# Editing a minibinder against a Streptomyces transcriptional regulator

Our target was a transcriptional regulator from Streptomyces.

Target sequence: MTITPPCDSLAVVTEEPWRVRFQREDELVEQLQSQLLEAAKRRAAALHDGVAELGTVYKVAKAVGKSYTAVSHAIKKYPTTE

Starting binder sequence: MSDREINARIASVISLFSNLLRLNRDELEDDARAAGGGPSIASQLRASHSRLLDLYVEVKKRIAAADQ

The predicted pose of the binder on its target:
Amino acid sequence: MTITPPCDSLAVVTEEPWRVRFQREDELVEQLQSQLLEAAKRRAAALHDGVAELGTVYKVAKAVGKSYTAVSHAIKKYPTTE
Amino acid sequence: MSDREINARIASVISLFSNLLRLNRDELEDDARAAGGGPSIASQLRASHSRLLDLYVEVKKRIAAADQ
């Protein structure tokens, strides 16, 4: 019986540069999303401390140069732990 | 995974970037001020978003070429 040459799938994994680039960006998105969440929590905690020190959300808003609504929203979005 | 599926995932991540920038403007602004000219979360998101847009176009061309 004749033996045919093996049709080996020496699948040369062609490293498509765009697939590697996408994977890196996808990982970076996850990292940045996590960092953003942590930064938002730290900002809210600082605003909570400010209200405790200054007495009102309005005074804190003036001190940090933000609207009352912006500060109030941040505090409500990330309440301190009960 | 097909090129169409990958391209759909790239588009999904691009949309996520747009949403992160829009929904977290105050937090990103505060981070940029704290970064003091260094890399901020916002600058990294914008750079990655730009790279993904370029990648999306590249993959879309590959799909179009394969369809012809």
């Amino acid at each position: 019986m004749t033996i045919t040459p093996p049709c080996d799938s020496l699948a040369v994994v062609t490293e498509e540069p765009w697939r590697v680039r996408f994977q890196r960006e996808d990982e970076l998105v996850e990292q940045l999303q996590s960092q953003l969440l942590e930064a938002a929590k730290r900002r809210a905690a600082a605003l909570h401390d400010g209200v405790a020190e200054l007495g009102t959300v309005y005074k804190v808003a003036k001190a940090v140069g933000k609207s009352y609504t912006a500060v109030s929203h941040a505090i409500k979005k990330y309440p301190t732990t009960e | 995974m097909s090129d169409r599926e990958i391209n759909a995932r790239i588009a999904s991540v691009i949309s996520l970037f747009s949403n992160l920038l829009r929904l977290n403007r105050d937090e990103l602004e505060d981070d940029a001020r704290a970064a003091g000219g260094g890399p901020s979360i916002a600058s990294q998101l914008r750079a990655s978003h730009s790279r993904l847009l370029d990648l999306y176009v590249e993959v879309k061309k590959r799909i179009a070429a394969a369809d012809q």

Every structure and outcome here came from prediction, and none from an experimental measurement.

## 1. Q44S

We began with Q44S, and the modelled interaction stayed about level with the starting binder, our first reference. On the binder's second helix, Q44 lay against target L32, and the shorter serine kept that contact. The reference stayed as it was.

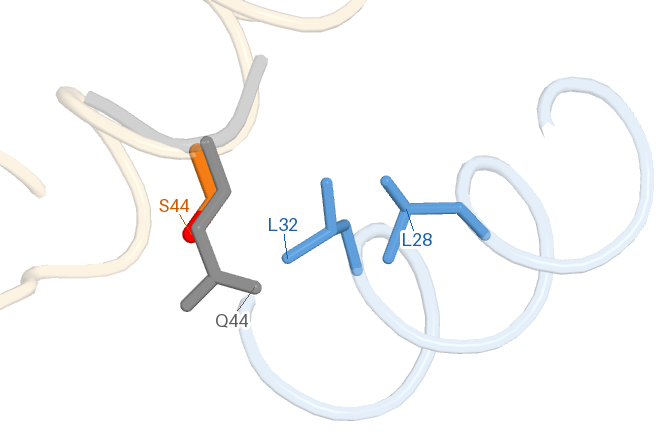
Q44S beside target L28 and L32, with the old side chain gray, the new one orange and target residues blue. In every panel, a dashed line is a polar contact in that particular model; the text follows the consensus of the predictions, so the two can differ.

## 2. Q44A

Q44A also left the modelled interaction essentially unchanged. Even alanine's methyl group reached target L32, which suggested that glutamine's length and polar tip contributed little. The reference kept Q44.

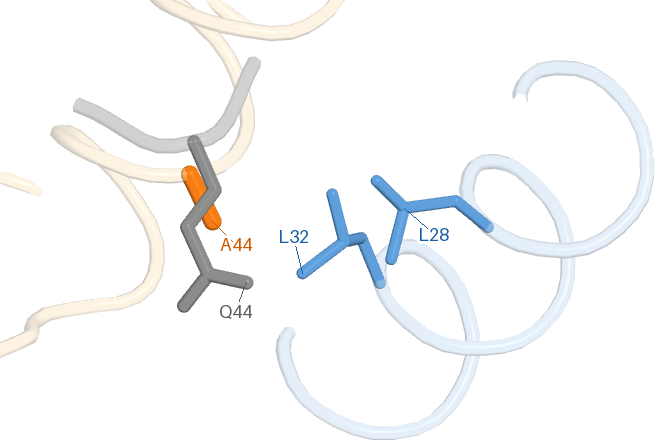
Q44A with target L28 and L32.

## 3. I41V

With I41V, the modelled interaction got weaker. A turn earlier on the same helix, I41 nestled among target L32, Q35 and L36. The valine design could not be placed reliably, but being one carbon smaller, valine may have filled this largely hydrophobic patch less well.

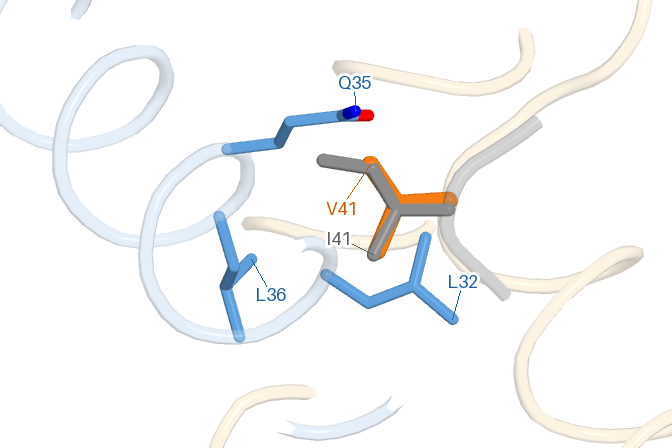
I41V near target L32, Q35 and L36.

## 4. I41T

I41T made the modelled interaction much weaker, and again no trustworthy structure emerged. Threonine resembles valine in shape but carries a hydroxyl, so it probably added the cost of a polar group beside the target's leucines to the loss of bulk. I41 stayed.

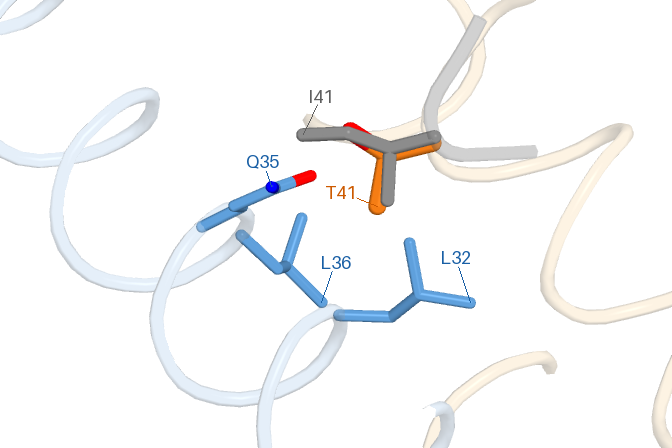
I41T near target L32, Q35 and L36.

## 5. R51F

The modelled interaction weakened sharply with R51F. In the reference, R51 reached from the middle of the second helix to form a salt bridge with target E25. The new design's position was uncertain, but an uncharged ring cannot supply that pairing, which offered a likely explanation.

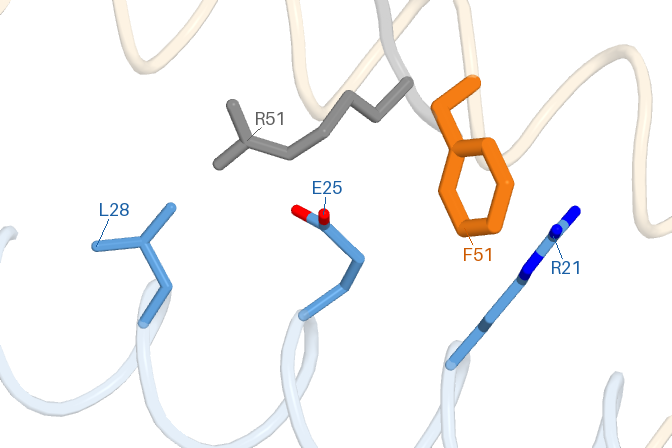
R51F with target R21, E25 and L28.

## 6. L55G

Next came L55G, and a far weaker modelled interaction. Further along the second helix, L55 rested against target W18, R21 and F22. No dependable placement was found with glycine, which has no side chain to cover those rings and also tends to loosen helices. Either effect could have mattered.

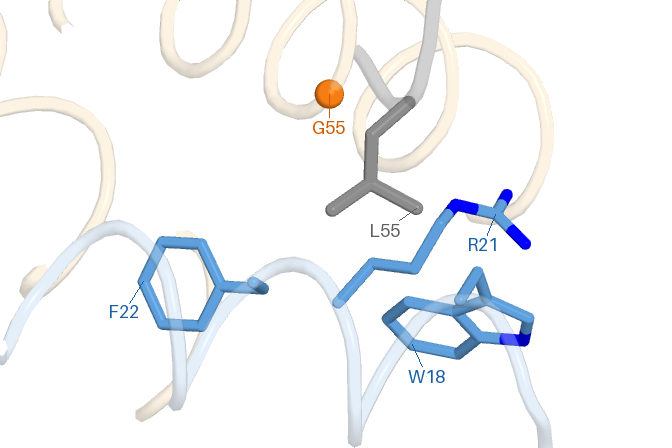
L55G facing target W18, R21 and F22.

## 7. E27Y

E27Y weakened the modelled interaction. Near the end of the binder's first helix, E27 touched target A40. Tyrosine may have been too bulky there, although the predicted complex was too uncertain to show it.

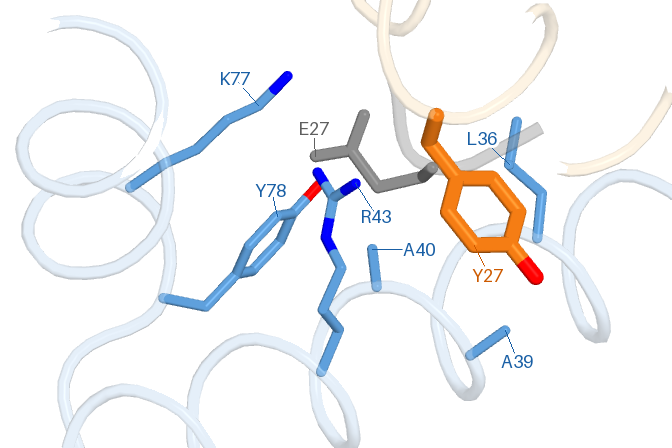
E27Y among target L36, A39, A40 and R43.

## 8. R51P/E58K

Together, R51P/E58K left the modelled interaction much weaker. Both second-helix positions had made salt bridges, R51 with target E25 and E58 with target R21. Proline removed a charge and risked kinking the helix, while lysine threatened to repel the target's arginine. With paired edits and no reliable structure, we could not divide the blame.

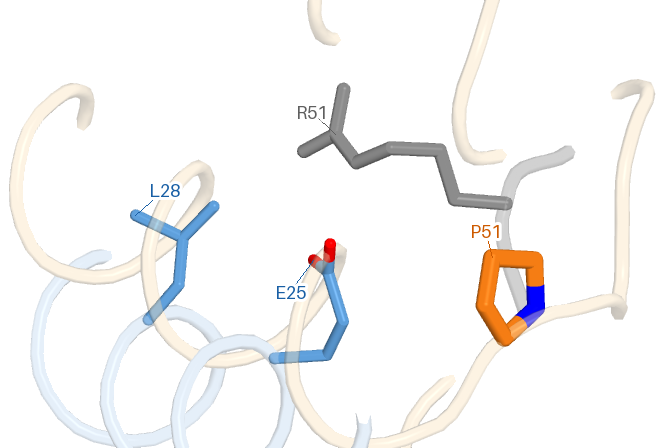
R51P near target E25 and L28, with the variant overlaid on the reference pose.

## 9. L16M/S48Y

For L16M/S48Y, the modelled interaction came out far weaker. L16 on the first helix had touched target V29, and S48 on the second had hydrogen-bonded to target E25. A large tyrosine might have crowded the spot where serine fitted, but the binding arrangement was unresolved and neither edit was tried alone. The starting binder remained the reference.

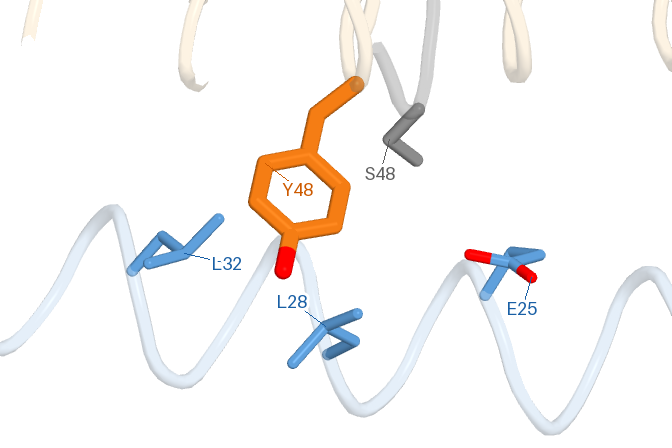
S48Y with target E25, L28 and L32.

## 10. E27V

E27V made the modelled interaction much stronger. Where glutamate had touched only target A40, valine settled against L36, A39 and A40. Elsewhere, binder L20 gained contact with target L36, and binder D26 with target K66.

Why valine, when tyrosine had fared poorly? This patch of leucine and alanines apparently suited a compact hydrocarbon better than either a charge or a large ring. This design became the reference.

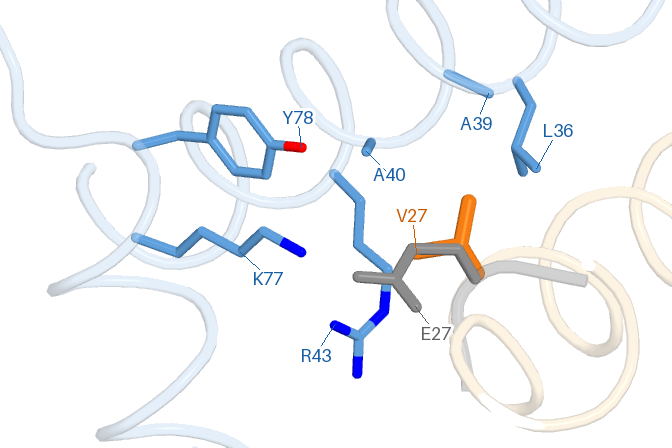
E27V among target L36, A39, A40 and R43.

## 11. I41F

On that background, I41F greatly weakened the modelled interaction. In the new reference, I41 leaned on target Q35, whereas the phenylalanine design had no clear placement. Hydrophobicity alone seemed insufficient, perhaps because a flat ring fitted poorly where a branched chain had sat.

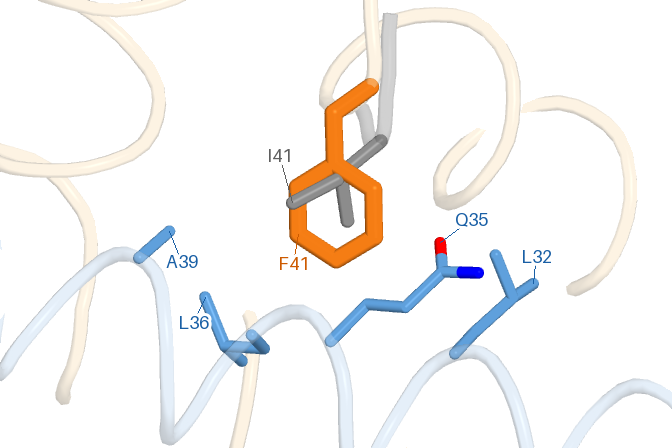
I41F beside target L32, Q35, L36 and A39.

## 12. E29W

A weaker modelled interaction followed E29W. At the end of the first helix, E29 had formed a salt bridge with target K66. Tryptophan instead spread across target R43, L47, V64, K66, A70 and V71, and some contacts appeared elsewhere. But binder D26 also lost its salt bridge to K66, and binder V27 lost target L36. The added surface apparently did not repay those losses, so E29 stayed.

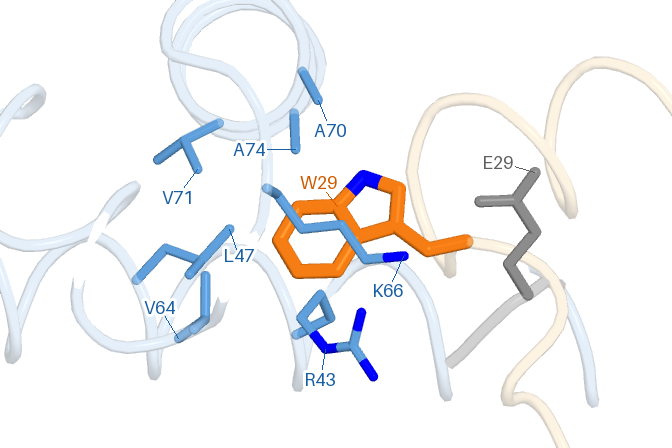
E29W with target R43, L47, V64, K66, A70 and V71, with the old binder overlaid on the new pose.

## 13. I41W

With I41W, the modelled interaction became much weaker. Tryptophan reached target L36 and A39 as well as Q35, yet binder D26 lost its packing against target K66, and binder E29 its salt bridge there. Accommodating the ring may have shifted this end of the binder. Smaller, polar and aromatic replacements had all fallen short, suggesting a need for isoleucine's particular size and shape.

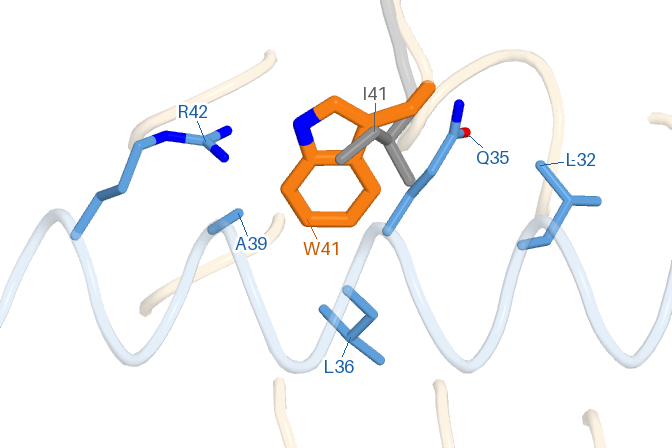
I41W beside target L32, Q35, L36, A39 and R42.

## 14. D3E/V13N

The modelled interaction got stronger with D3E/V13N. Both edits lay on the first helix. Position 3 traded a salt bridge with target R19 for packing against target W18, while position 13 traded contact with target F22 for a hydrogen bond to target D26. Binder M1 and I6 picked up F22, and M1 made a backbone hydrogen bond to R19, although binder L52 lost F22 and L55 lost W18.

Asparagine's amide can donate a hydrogen bond to a carboxylate, as valine cannot, so it plausibly helped, but this design alone could not separate the edits. Both entered the reference.

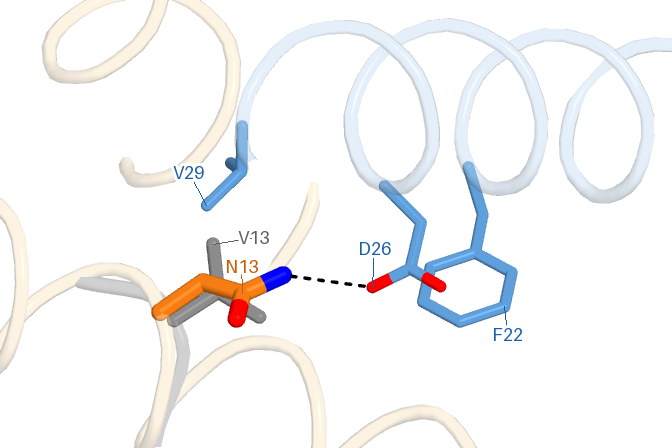
V13N facing target F22, D26 and V29.

## 15. F17I

F17I strengthened the modelled interaction and was carried forward. Midway along the first helix, both side chains touched target V29, and the only contact lost was the packing of binder D30 against target R43. The contacts did not explain the gain, though the smaller, branched side chain may have fitted more comfortably.

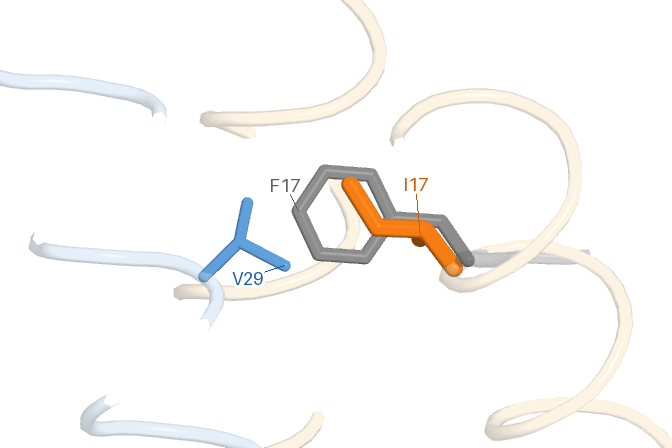
F17I next to target V29.

## 16. Q44I/L52R

Q44I/L52R gave a weaker modelled interaction. On the second helix, I44 touched target L28 as well as L32. R52 kept leucine's contact with target E25, hydrogen-bonded to its backbone and reached target V29. Meanwhile, binder N13 lost V29 and binder I41 lost target L36. Partly burying arginine's charge may have been costly, but neither edit was isolated, and neither was kept.

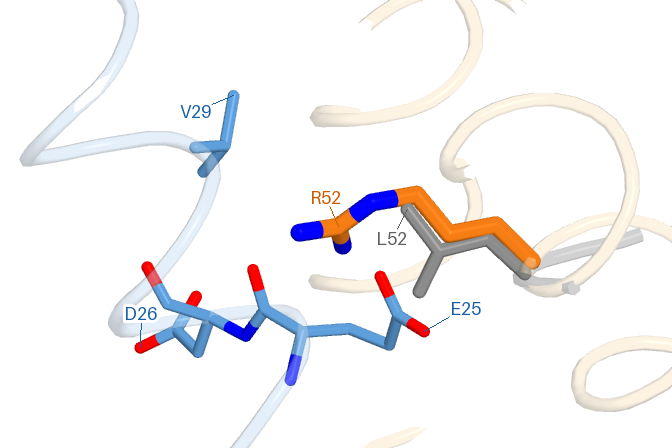
L52R with target E25, D26 and V29.

## 17. E3D/V57N

After E3D/V57N, the modelled interaction held roughly steady. Binder D3 retained target W18 and recovered the salt bridge to target R19, while position 57 on the second helix made no lasting target contact in either form. Reversing D3E with so little effect hinted that V13N had mattered more in design 14. The reference was unchanged.

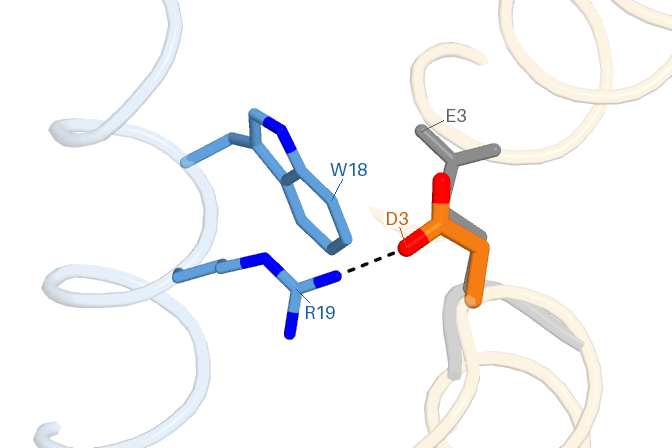
E3D beside target W18 and R19.

## 18. N7H/L23D

N7H/L23D made no appreciable difference to the modelled interaction. Neither first-helix position engaged the target consistently, before or after, which probably explained why even a new charge was tolerated. These edits were not carried forward.

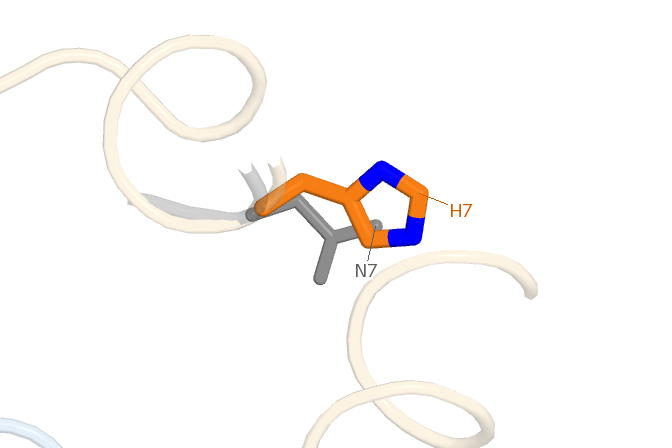
N7H, with no target residue near enough to draw.

## What the target asked of a binder

The best design overall was design 15, carrying D3E/V13N/F17I/E27V. Its interface was predicted with confidence, and its modelled interaction was much stronger than the starting binder's.

Final sequence: MSEREINARIASNISLISNLLRLNRDVLEDDARAAGGGPSIASQLRASHSRLLDLYVEVKKRIAAADQ

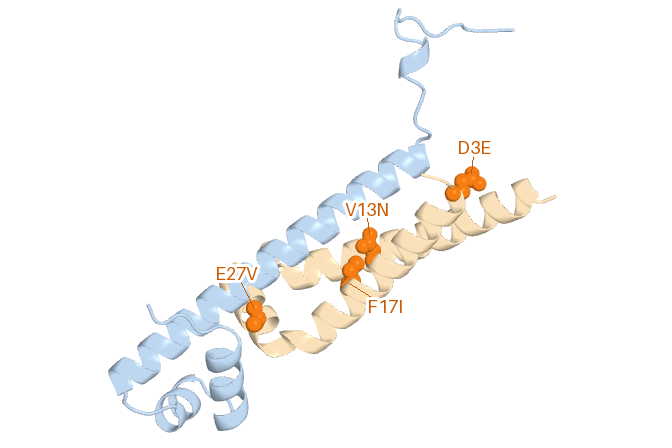
The whole final complex, with the target pale blue, the binder pale orange and side chains that differ from the start as orange spheres.

The predictions favored well-fitted aliphatic side chains on the binder: valine at 27 against target L36, A39 and A40, isoleucine at 41 against Q35 and L36, isoleucine at 17 against V29, and leucine at 55 against R21 and F22.

Around these, they favored complementary polar groups, most clearly binder R51 opposite target E25 and binder E29 opposite target K66. Support for binder N13, S48 and E58, facing target D26, E25 and R21 respectively, came only from paired edits. Binder positions 3, 7, 23 and 57 tolerated the replacements tried, and 44 accepted small residues.

The predictions disfavored aromatic rings at binder positions 27, 29, 41 and 51, a smaller or polar residue at 41, and glycine or proline in the contacting face of the second helix. Touching more of the target was not enough: the favored designs matched its shape while keeping the charge pairs with E25 and K66.